Researcher: This site offers an exposed strand whose backbone needs hydrogen-bond partners, flanked by both nonpolar and charged side chains. How does a binder satisfy them together? The target is a bacterial YgiT-type zinc finger domain-containing protein.

The target sequence: MQKEKKRICPECKGIVRPGHTEMVYKLKDIKITVKNVAANICSKCGQSFITGHVAEEVNRLVNRVREDINSFIKTQPEISKGHKEIAIAV

The starting minibinder, 65 residues long: GSLIIFDKVNGKEAYAKFREKTNTIKVYVLVDDEWKEIIELTVEENGPQKMLEILRNLSKFEWLN

Predicted starting complex, target first:
Amino acid sequence: MQKEKKRICPECKGIVRPGHTEMVYKLKDIKITVKNVAANICSKCGQSFITGHVAEEVNRLVNRVREDINSFIKTQPEISKGHKEIAIAV
Amino acid sequence: GSLIIFDKVNGKEAYAKFREKTNTIKVYVLVDDEWKEIIELTVEENGPQKMLEILRNLSKFEWLN
Repeated sequence: MQKEKKRICPECKGIVRPGHTEMVYKLKDIKITVKNVAANICSKCGQSFITGHVAEEVNRLVNRVREDINSFIKTQPEISKGHKEIAIAV
Repeated sequence: GSLIIFDKVNGKEAYAKFREKTNTIKVYVLVDDEWKEIIELTVEENGPQKMLEILRNLSKFEWLN
């Protein structure tokens, strides 16, 4: 931490601090909400910032959940009808 | 609400901002200590995944030079 520049919100120039946020993935027939995602939160405007690394890991999790759901639906065709909403905490 | 993903690509800082209400993504790159908007588009779905895809592909267009 010795030579790193303080993280300043590029939107409003407030100081950002560690926190958590949600990521919402709206897909065709499914909405997936990922809770407790590590983020930096602007103390002035409240904007959440997620690093590319964290976003990559969450994207992988969501893609795996999609694949599992799609596989389950193939074995249970009557469940395939309708819109689904799922929440995941990390 | 809106979501921002911040990343560093080939030594350059960039971020994407996704606005859920309009399904729009804007991408900014830090050039000479100034944030410059370089991309604006509308997506139909899966905004957060599209944000990262765009950021990770910046090197193919703007950063090769």

Modeller: Every structure here is predicted, and every binding outcome is computed from those structures rather than measured. The binder's first strand pairs with the target's backbone at S48, I50 and G52. Its second strand meets target P10 and E11, and its helix lies against the target's helix.

Researcher: Does I4H, in the binder's first strand, raise, lower or preserve binding?

Modeller: It lowers predicted binding sharply. Isoleucine rests against target E11, Q47 and F49. Histidine keeps the backbone pairing and adds hydrogen bonds to target Q47 and S48, but loses touch with E11. The polar bonds apparently cannot replace the aliphatic fit, and the starting design remains the baseline.

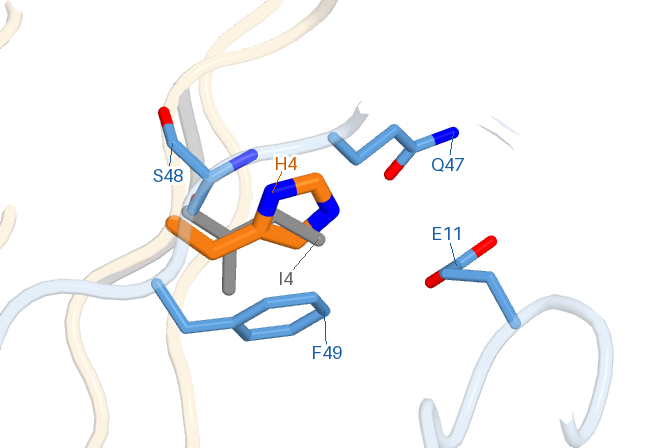
Binder substitution I4H, with the old side chain gray, the new one orange, and target E11, Q47, S48 and F49 blue. Dashes in these pictures mark polar contacts in a single prediction; some don't hold up in repeat predictions, and the text doesn't count them.

Researcher: Does the mutant combining S2F, L3M, Y15H and L52D improve complementarity?

Modeller: No, predicted binding worsens greatly. In the baseline, binder S2 and Y15 hydrogen-bond to target Q47 and E11, respectively. Binder L3 covers target M23 and I50, and binder L52 meets the target's helix. The mutant cannot be placed reliably, so its contacts are unknown and no single substitution takes the blame.

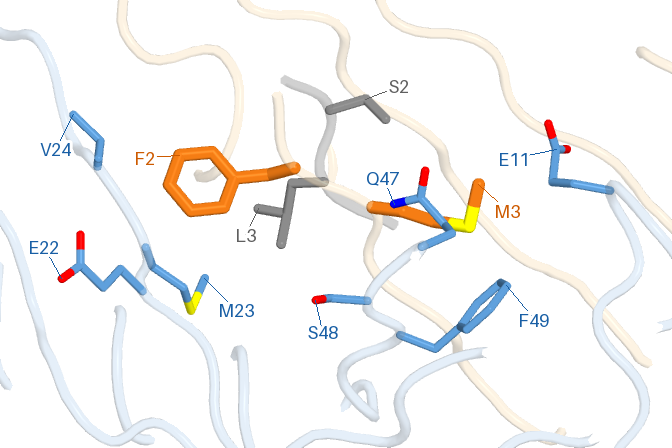
L3M and S2F, overlaid on the baseline pose, near target M23, Q47, S48 and F49.

Researcher: What is the net effect of K17E, E20F, E45N and P48I together?

Modeller: A large predicted loss in binding. Binder K17 originally forms a salt bridge with target E11, so reversing its charge could cause repulsion. But binder E45 also bonds to the backbone of target K28, binder P48 sits on target Y25, and binder E20 grazes target V24. With all of them changed and the mutant's placement uncertain, the cause stays open.

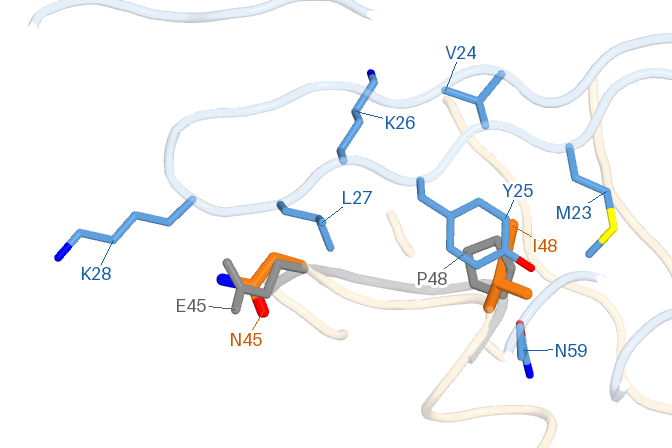
P48I and E45N, overlaid on the baseline pose, near target Y25, K26, L27 and K28.

Researcher: Which way does binding move with S2Q, F6Q, Y15S and E45W?

Modeller: Far down, in the prediction. The original side chain of binder Y15 spans target P10 and E11, which serine is probably too short to do. However, the other substitutions alter residues that bond to target Q47, I50, G52 and K28, and no dependable arrangement emerges to show what matters.

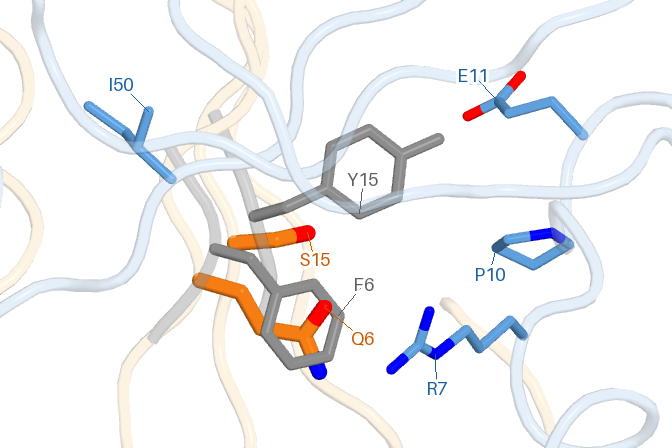
F6Q and Y15S with target R7, P10, E11 and I50.

Researcher: Does F6M alone improve the fit?

Modeller: No, computed binding is about the same, and the baseline stays. Either residue in this first-strand position pairs with target I50 and G52 through its backbone, which may explain the tolerance.

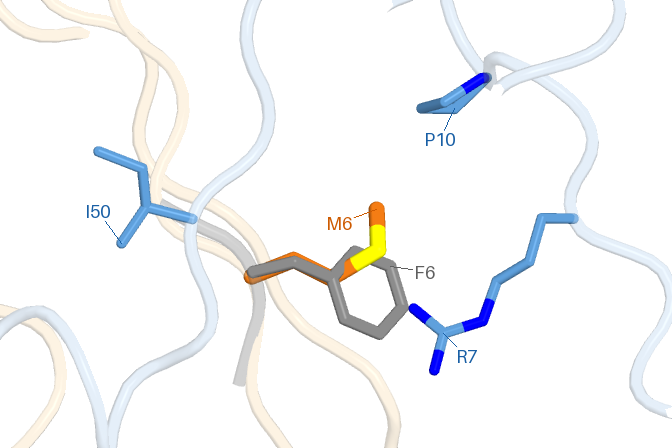
F6M beside target R7, P10 and I50.

Researcher: What is the net effect of I4W?

Modeller: A large loss in modelled binding. Tryptophan retains isoleucine's packing partners and also reaches target P10, but the backbone bond to target S48 disappears. Binder Y15 also stops resting on target E11. The bulky ring probably disturbs the strand pairing.

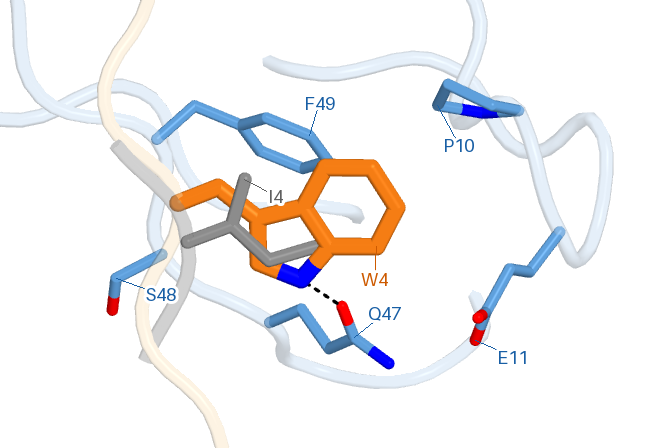
I4W among target P10, E11, Q47, S48 and F49.

Researcher: Does L3N, just before the first strand, raise, lower or preserve binding?

Modeller: It lowers expected binding steeply. Leucine covers target M23 and I50, whereas asparagine only brushes target Q47, and several contacts from binder loops fall away. A polar amide seems a poor partner for this nonpolar patch.

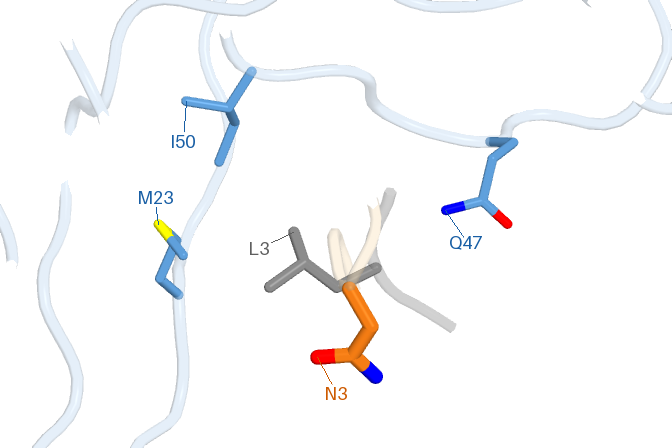
L3N with target M23, Q47 and I50.

Researcher: Does L52R, in the binder's helix, improve complementarity?

Modeller: No, predicted binding is much worse. Leucine nestles against target G52, A55 and E56. Arginine might seem suited to that glutamate, but the mutant has no trustworthy docking position. I infer that a long, charged side chain fits badly where the helices meet.

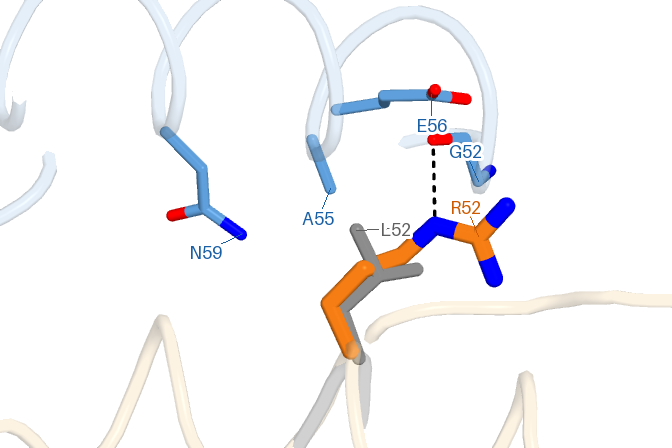
L52R facing target G52, A55, E56 and N59.

Researcher: What does I4S do to binding overall?

Modeller: It gives a predicted net loss, though a milder one than histidine or tryptophan. Serine keeps the backbone pairing, touches target F49 and hydrogen-bonds to target Q47, but gives up packing against E11 and Q47. This position seems to tolerate a small residue better than a ring, while preferring isoleucine.

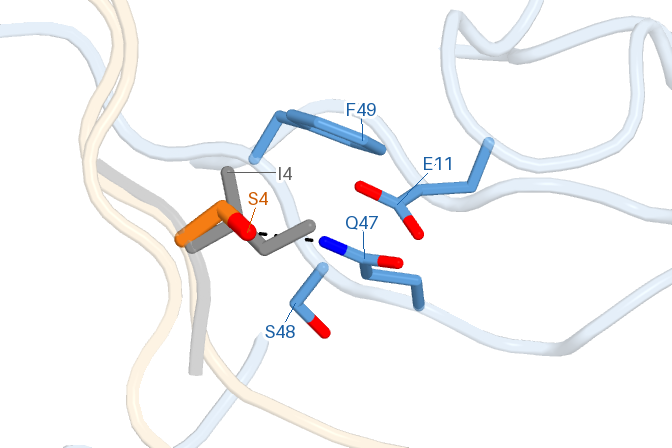
I4S with target E11, Q47, S48 and F49.

Researcher: Does S2P, near the binder's amino terminus, raise, lower or preserve binding?

Modeller: It raises predicted binding, and this mutant becomes the baseline. Proline keeps the backbone hydrogen bond to target Q47 but loses serine's side-chain bond, and binder L52 slips off target A55. Those contacts do not explain the gain. Proline may stiffen the loop in a useful shape.

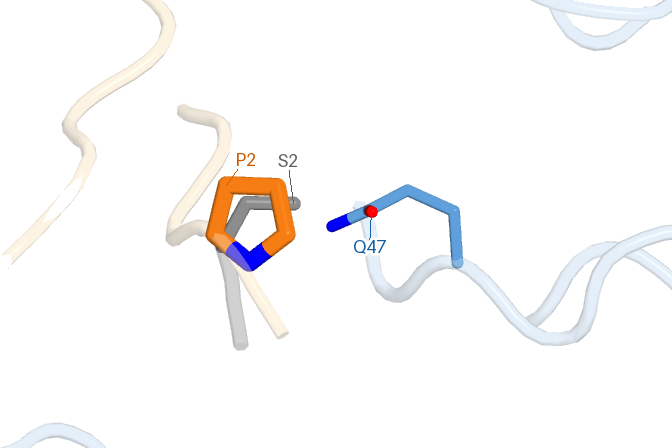
S2P beside target Q47.

Researcher: Does adding G1H, F6M, E37F and T42P improve the fit?

Modeller: Yes, modelled binding improves, and all four join the baseline. Where glycine has no stable contact, binder H1 bonds to the backbone of target C45 and lies against G46 and Q47. Binder M6 meets target P10 and F49, where phenylalanine touches target R7. Binder positions 37 and 42, in the fourth strand, make no lasting target contact before or after. Elsewhere, binder Q49 gains target Y25 and R66, while bonds to target K26 and K28 vanish. This mutant cannot show which substitution is responsible.

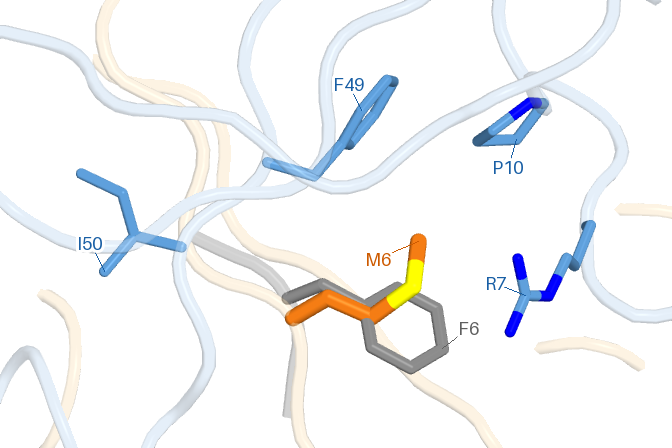
F6M with target R7, P10, F49 and I50.

Researcher: What is the net effect of E20D, in a binder loop?

Modeller: Essentially none is predicted, so it is not kept. Like glutamate, aspartate lies against target K26 and forms a salt bridge with it. The shorter acid apparently reaches well enough.

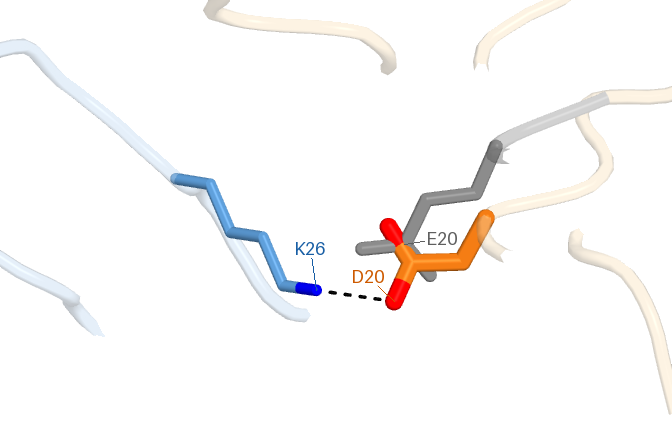
E20D beside target K26.

Researcher: Does E20Q raise, lower or preserve binding?

Modeller: It roughly preserves computed binding, and the baseline keeps glutamate. Glutamine loses the salt bridge but still touches target K26 and adds a hydrogen bond to the backbone of target V24. The charge therefore seems dispensable when another polar contact is available.

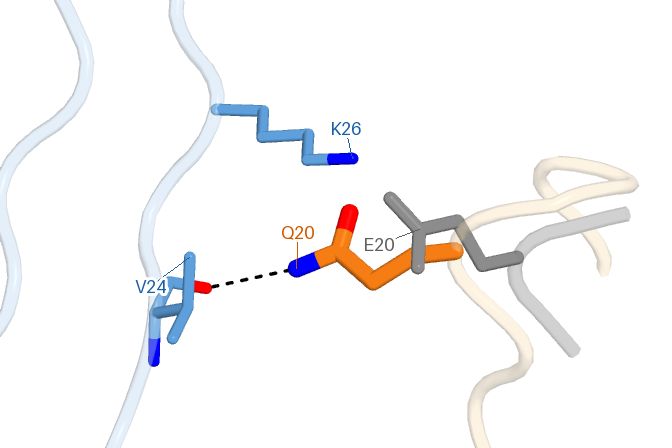
E20Q with target V24 and K26.

Researcher: Do P2S, K17Y, N46Y and Q49W together improve complementarity?

Modeller: No, predicted binding worsens greatly. Binder Y46 trades target L27 for V24, Y25 and K26. Binder W49 spreads over target Y25, L27, N59, V62 and R66, but loses glutamine's hydrogen bonds to N63 and R66. The salt bridge from binder K17 to target E11 also goes, as does the favorable proline, although serine keeps the backbone bond to target Q47. The extra aromatic contact apparently cannot offset the combined losses.

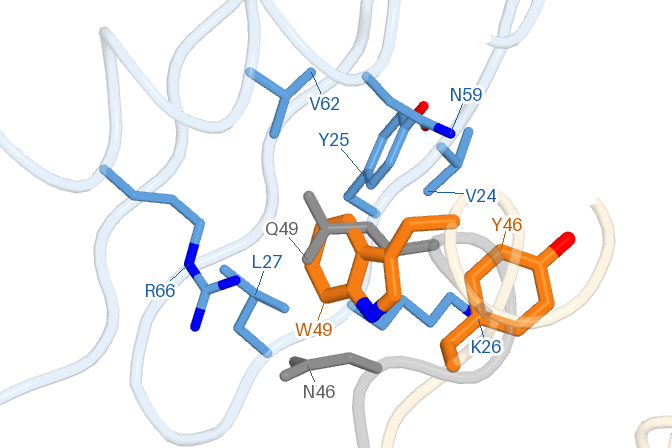
Q49W and N46Y with target V24, Y25, K26, L27, N59, V62 and R66.

Researcher: What is the net effect of V43A, in the loop before the binder's helix?

Modeller: A predicted gain in binding, making this the baseline. Neither valine nor alanine touches the target consistently. Nearby, binder E45 now meets target L27, bonds to the backbone of K28 and forms a salt bridge with R66, while binder Q49 releases target Y25 and R66. The benefit is probably indirect, with the smaller side chain letting the loop settle differently.

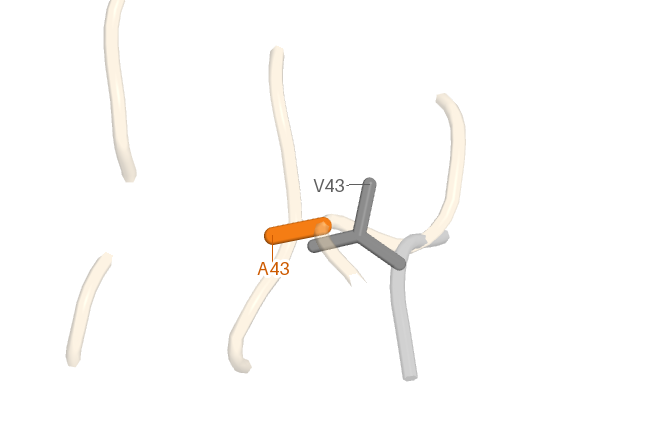
V43A, with no target residue near enough to be drawn.

Researcher: Does H1Q raise, lower or preserve binding?

Modeller: It lowers predicted binding, so histidine stays. Glutamine still touches target Q47, but loses the bond to the backbone of target C45 and the contact with G46. This suggests that the terminal histidine contributes in its own right.

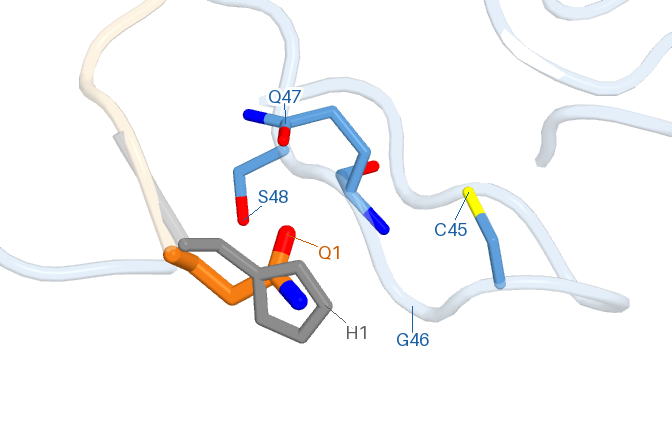
H1Q with target C45, G46, Q47 and S48.

Researcher: Which design is best overall?

Modeller: The one carrying G1H, S2P, F6M, E37F, T42P and V43A. Its predicted binding is far better than the starting design's, and its interface is modelled with confidence.

Its sequence: HPLIIMDKVNGKEAYAKFREKTNTIKVYVLVDDEWKFIIELPAEENGPQKMLEILRNLSKFEWLN

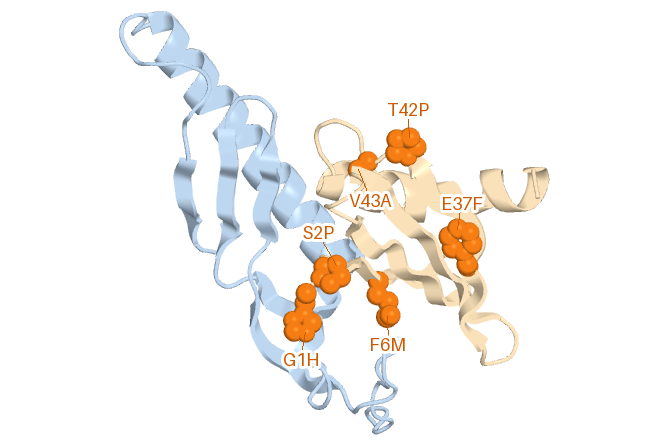
The whole final complex, with the target pale blue, the binder pale orange, and side chains that differ from the start as orange spheres.

Researcher: What does this target want from a binder?

Modeller: The predictions favor strand pairing supported by well-sized nonpolar side chains: binder L3 against target M23, binder I4 against target F49, and binder L52 against the target's helix. Binder position 6 accepts phenylalanine or methionine. They also favor histidine and proline at binder positions 1 and 2, beside target Q47, and alanine at binder position 43.

Around that core, the best design retains binder Y15 and K17 against target E11, with polar residues at binder positions 45, 46 and 49, though no single substitution isolates these. Binder position 20 accepts either acid or glutamine.

On the binder, the predictions argue against histidine, tryptophan or serine at position 4, asparagine at 3 and arginine at 52. They also caution against gaining aromatic contact at the cost of backbone pairing or existing polar bonds.